Side-chain changes in a minibinder against a Ruminococcus BlaI/MecI/CopY family regulator

The surface covered by the binder comprised the target's N-terminal loop and a largely hydrophobic face, edged with charged residues, formed mainly by its C-terminal helices. The target was a BlaI/MecI/CopY family transcriptional regulator from Ruminococcus, and the 92-residue minibinder met it chiefly through helices 2 and 3.

Target sequence: MIEYIKEAELRVMNIFWQNNDDGLTKGDVLQHCEKLKYPYKKDYVRNTVKRLEKRGFIKIVGTRKGGTRFAYVYKPLLSKADFWFSLADLNENEVKELITLCNDFLTNHT

Starting binder sequence: NDGFKKIVKRLKKILKQIEKELKKKGLTEDQKMLIKTVKFLMKMLEKPGVKFTDSQVRILLKVIKRLMFQLAIQVGGEKEEEFKKMIEEAMQ

The predicted pose of the binder on its target:
Amino acid sequence: MIEYIKEAELRVMNIFWQNNDDGLTKGDVLQHCEKLKYPYKKDYVRNTVKRLEKRGFIKIVGTRKGGTRFAYVYKPLLSKADFWFSLADLNENEVKELITLCNDFLTNHT
Amino acid sequence: NDGFKKIVKRLKKILKQIEKELKKKGLTEDQKMLIKTVKFLMKMLEKPGVKFTDSQVRILLKVIKRLMFQLAIQVGGEKEEEFKKMIEEAMQ
């Protein structure tokens, strides 16, 4: 079953998509949220990143040393387009049919 | 027959209200994209002279519903649940 996306989750996903070259730690995400003036506390950001990873939207790709501990580095697993299609809850055949419908509509423009 | 066109008409009214609420805070780029996408899908269903199978109508309305639900969630607050209920009722 596919759940909808909450505002904080979407904002964090956009942070990942805007910074997809290097990946981000939870601390990096928090810094971006603070720069963007999002009103999220540290623990809320950490839990949001954890939820996105459990939902399969981001993946651990490595570690980075942060002080006395190593922090996981995350990258988005899905493009923004694939992410929005995953929320539509369509199976593969339904996606193919939707693509065909869209193409037919655009081709039959009059 | 064309019962889905009444559904689309009702959903368009709801989308207009959702867009009004989101504009109070300023539309984000994600919100602009979602609204544009929903409007495109509605335009497809409204095109005169096109016959859709029941499966095609179901798929298009499913995507419209889910994207409109996502927009309602981004409105937030008490209006989030109000819009969700309105969308469900329009789909009947």

All structures and binding differences were computed, not measured. Each mutant was built from and compared with the baseline, the best design up to that point. Changes always refer to the binder, and target residues are identified as such.

1. R66F was evaluated and was predicted to bind more weakly than the starting design. From helix 3, R66 had hydrogen-bonded to the backbone of target I2, L87 and A88 and rested against target Y4 and D89. The mutant could not be placed reliably, plausibly because phenylalanine cannot donate the bonds that bridged these two target segments.

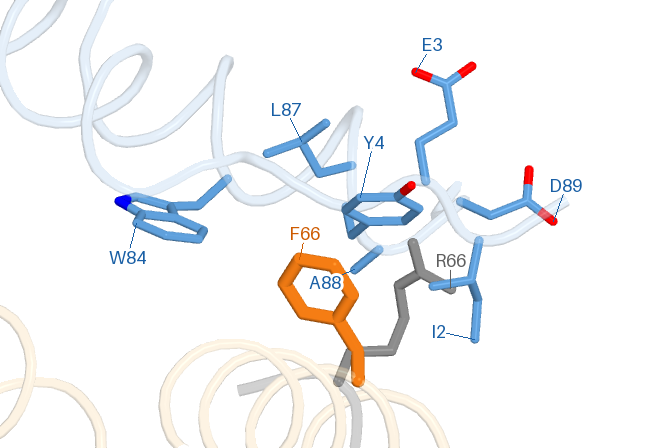
R66F beside target I2, Y4, L87, A88 and D89, with the old side chain gray, the new one orange and target residues blue. These views use one predicted model apiece and draw its polar contacts as dashes; the text follows the consensus of the predictions, so the two can differ.

2. In the computational screen, F69V was predicted to strengthen binding. Both side chains touched target Y4 from helix 3. Elsewhere, binder I59 gained contact with target L90, binder I73 and E80 reached target K6 (E80 through a salt bridge), and binder Q70 stopped packing against target I5. The smaller valine may have let the binder settle more favorably. F69V entered the baseline.

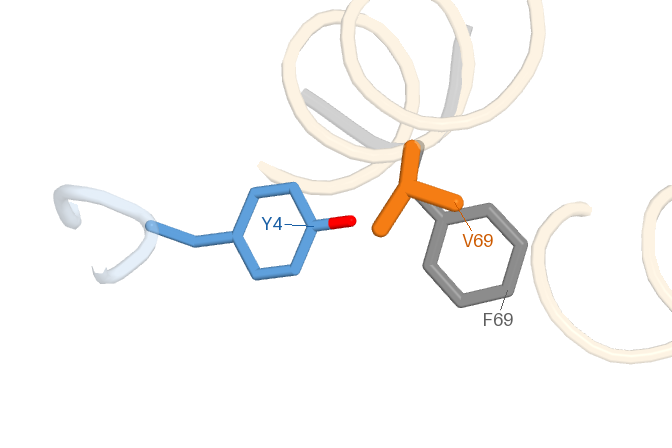
F69V beside target Y4.

3. M44R greatly weakened the modelled interaction. On helix 2, M44 had lain against target L101, C102 and F105, whereas the mutant had no dependable binding geometry. This nonpolar patch probably offered nothing to offset the cost of burying a charge.

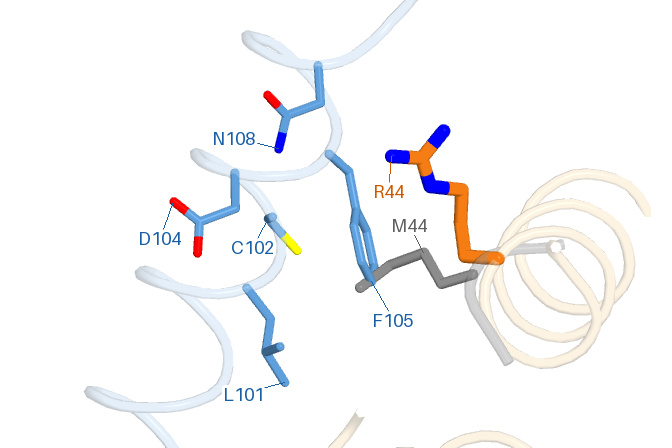
M44R with target L101, C102 and F105.

4. Checked in silico, L67Y looked like a large gain in binding. L67, on helix 3, had only grazed target L87. Tyrosine packed against target L87 and A88 and hydrogen-bonded to the backbone of target W84, suggesting that its ring filled unused space while its hydroxyl reached a polar partner. The change was carried forward.

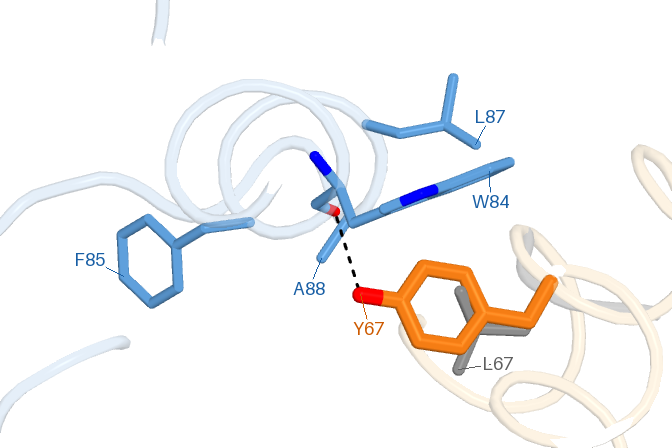
L67Y with target W84, F85, L87 and A88.

5. On evaluation, I59K+K62I was predicted to bind more strongly than the baseline. The salt bridge to target E94 moved along helix 3 from position 62 to 59, which still touched target L90 but no longer E97. I62 only brushed target A88 and D89, giving up the lysine's backbone bond to the latter. Binder V50 gained contact with target F105, and binder R66 with target M1 and L87. Position 59 may present the charge better, although neither change was tested alone. Both were kept.

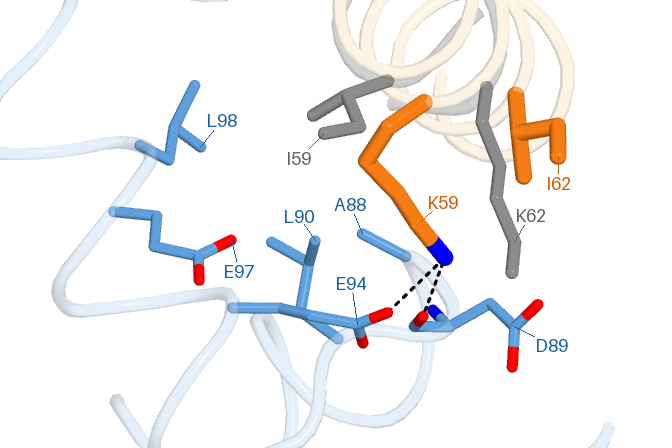
I59K+K62I with target A88, D89, L90, E94 and E97.

6. The screen predicted that K16D+Q56D would weaken binding. Position 16, on helix 1, had no persistent target contact in either form. Position 56, on helix 3, still met target L101, but binder I73 lost target K6. A carboxylate beside leucine may be unfavorable, though an effect of K16D on the binder's fold could not be excluded.

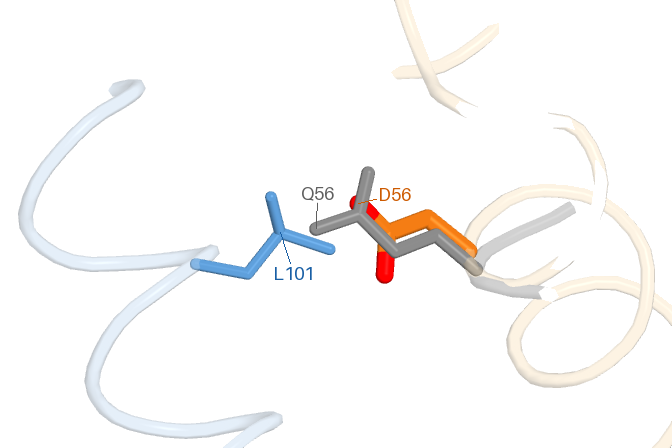
Q56D beside target L101.

7. The computed effect of I73Q was a much weaker interaction. I73 had packed from helix 3 against target Y4 and K6, and no trustworthy complex emerged with glutamine. A polar amide was presumably a poor match for the aromatic ring and the aliphatic stem of the lysine.

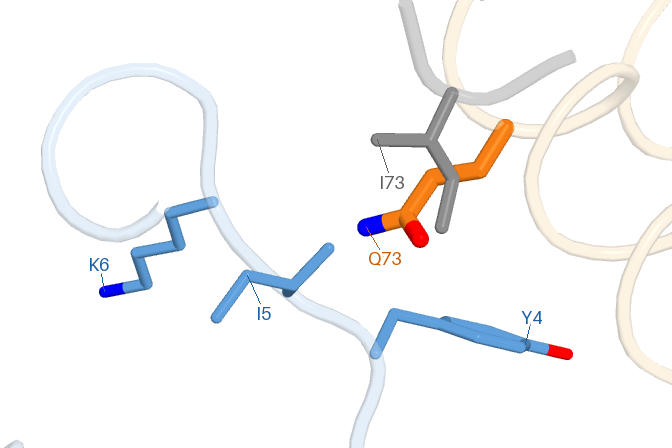
I73Q with target Y4, I5 and K6.

8. An in silico check of Q56V indicated a large loss of binding. Glutamine had rested on target L101, which valine scarcely reached, and binder Y67 lost contact with target L87. Together with the aspartate mutant, this suggested that position 56 benefits from a longer side chain and that hydrophobicity alone is insufficient.

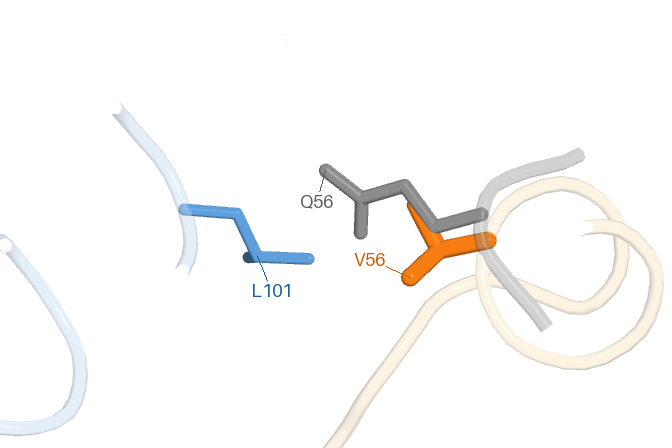
Q56V beside target L101.

9. M44L was evaluated, and its predicted binding fell far below the baseline. Methionine had spanned target L101, C102 and F105, but the leucine mutant could not be positioned with confidence. Since leucine is also nonpolar, the patch seemed to require the reach or flexibility of an unbranched chain.

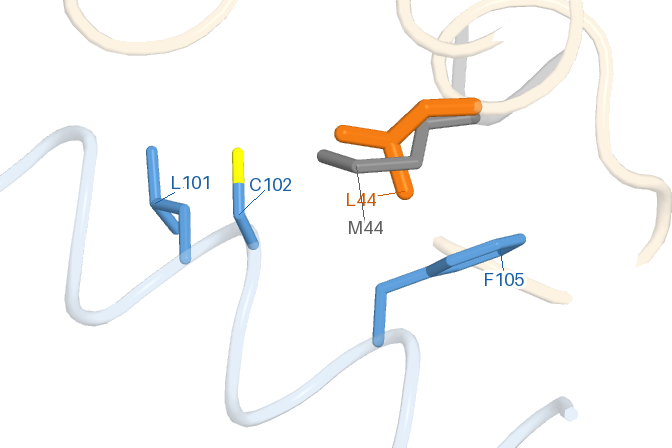
M44L with target L101, C102 and F105.

10. In the screen, F40W+Y67F was predicted to weaken binding sharply. On helix 2, F40 had contacted target C102, F105 and L106, while binder Y67 had bonded to the backbone of target W84. The mutant's placement was uncertain. Tryptophan may have crowded its site, and phenylalanine lacks the hydroxyl for that bond, but the two effects could not be separated.

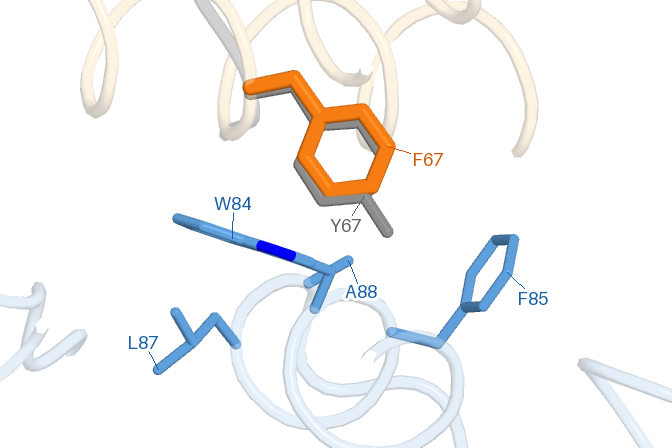
Y67F with target W84, F85, L87 and A88.

11. D30E substantially weakened the predicted interaction. From helix 2, D30 had formed a hydrogen bond with target N14 and a salt bridge with target K80, while touching target L10 and W84. Glutamate yielded no reliable arrangement despite its identical charge, perhaps because the extra methylene pushed the carboxylate beyond these partners.

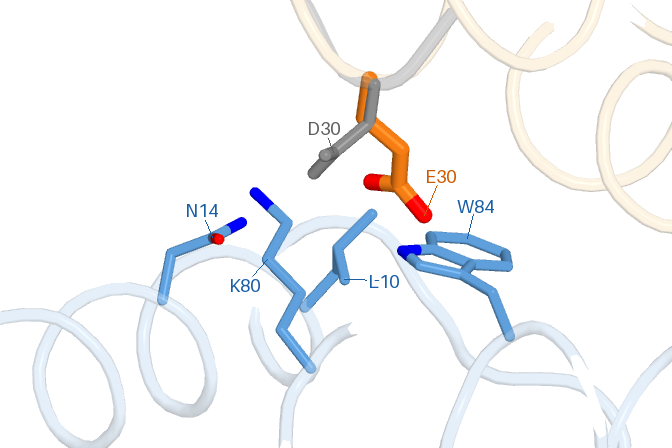
D30E, laid onto the baseline pose, with target L10, N14, K80 and W84.

12. Examined in silico, R66M appeared to bind far more weakly. Methionine touched target I2, Y4 and L87 but lacked arginine's hydrogen bonds to the target backbone. Binder V63 lost target L90, and binder Y67 lost target L87 and A88. New contacts, including a salt bridge from binder K59 to target E97, did not compensate. Packing alone therefore seemed inadequate at position 66.

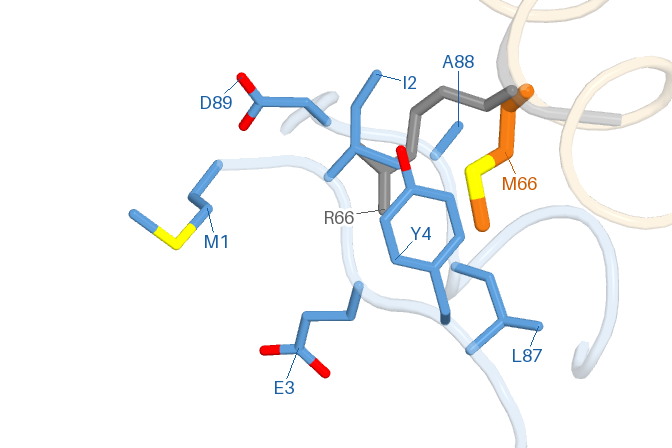
R66M with target M1, I2, Y4, L87, A88 and D89.

13. When evaluated, F4Y+K59I was predicted to bind much more weakly than the baseline. Position 4, on helix 1, made no lasting target contact before or after. I59 added packing against target E97 and L98 but forfeited the salt bridge to target E94. Binder K47 and V50 also lost target H109, and V50 lost target F105. The result was consistent with a preference for lysine near the target's glutamates, although F4Y may have contributed.

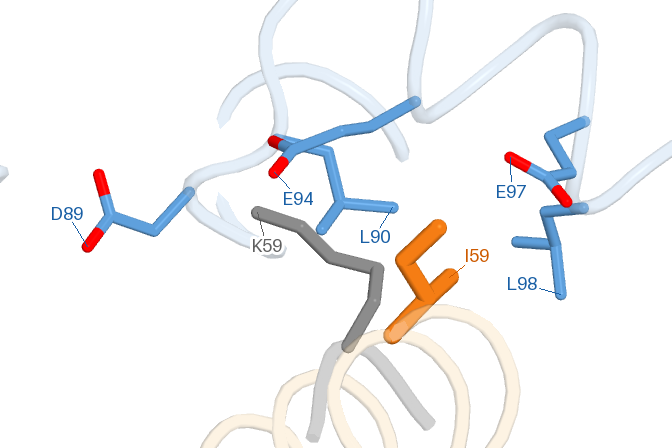
K59I with target L90, E94, E97 and L98.

14. Screened again on the current baseline, R66F was predicted to weaken binding severely. Here arginine had bonded to the backbone of target I2 and L87 and contacted target M1, Y4, A88 and D89. Phenylalanine again left the binding mode unresolved, supporting the inference that this position needs hydrogen-bond donors.

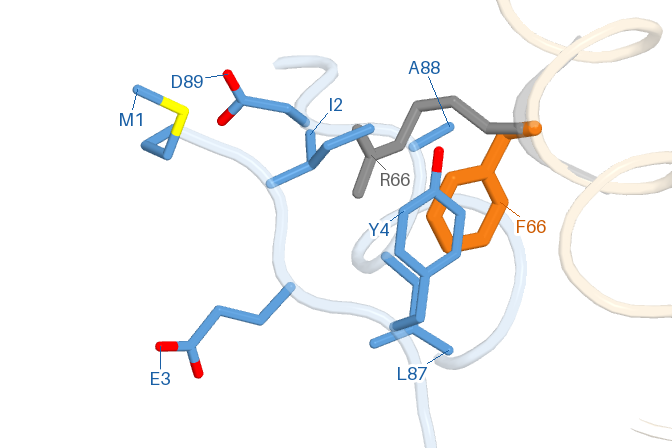
R66F with target M1, I2, Y4, L87, A88 and D89.

15. L34Q+Q70L made the modelled interaction far weaker. L34, on helix 2, had lain against target W84. Q70, on helix 3, had touched target Y4, W84 and L87 and bonded to the backbone of target I5. No credible placement was obtained for the mutant. Added polarity beside the tryptophan, loss of the backbone bond, or both could have been responsible.

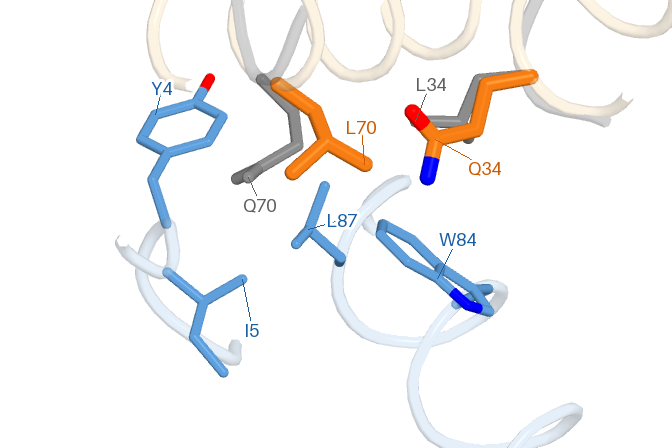
L34Q+Q70L, laid onto the baseline pose, with target Y4, I5, W84 and L87.

16. Checked in silico, M44I showed a large drop in binding. Isoleucine retained target C102 and F105 but not L101. In the adjoining binder loop, K47 and V50 lost target H109, and F52 lost target L101. As with leucine, a shorter, branched side chain appeared unable to reproduce methionine's fit.

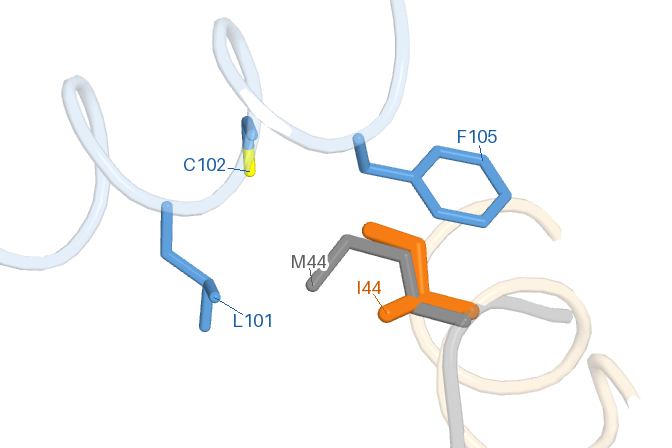
M44I with target L101, C102 and F105.

The best design overall was mutant 5, which carried I59K+K62I+L67Y+F69V. It was predicted to bind far more strongly than the starting design, and its interface was modelled with confidence.

Final binder sequence: NDGFKKIVKRLKKILKQIEKELKKKGLTEDQKMLIKTVKFLMKMLEKPGVKFTDSQVRKLLIVIKRYMVQLAIQVGGEKEEEFKKMIEEAMQ

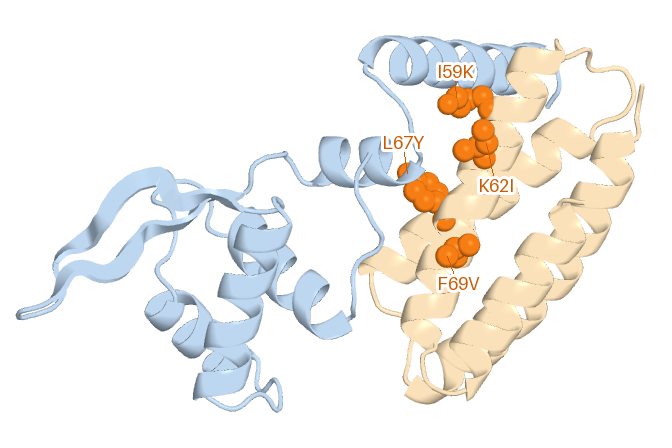
The final complex, with the target pale blue, the binder pale orange and the side chains that differ from the start as orange spheres.

On binder helix 2, the predictions favored a flexible, nonpolar methionine at 44 against target L101, C102 and F105, and a short acidic residue at 30 beside target N14 and K80. Binder F40 and L34 supplied further hydrophobic packing, although each was changed only as part of a pair.

On helix 3, they favored side chains that hydrogen-bond to the target backbone: arginine at 66, tyrosine at 67 and, less certainly, glutamine at 70. Target Y4 was best matched by aliphatic residues, valine at 69 and isoleucine at 73, and target L101 by the reach of glutamine at 56. Paired changes supported lysine at 59, facing target E94, with isoleucine at 62.

The predictions argued against charge or branching at binder position 44, a longer acid at 30, shorter residues at 56, nonpolar residues at 66, a bulky ring at 69 and a polar amide at 73. Even conservative changes such as D30E and M44L carried large predicted penalties, suggesting that this surface selects for side-chain length and shape as well as chemical class.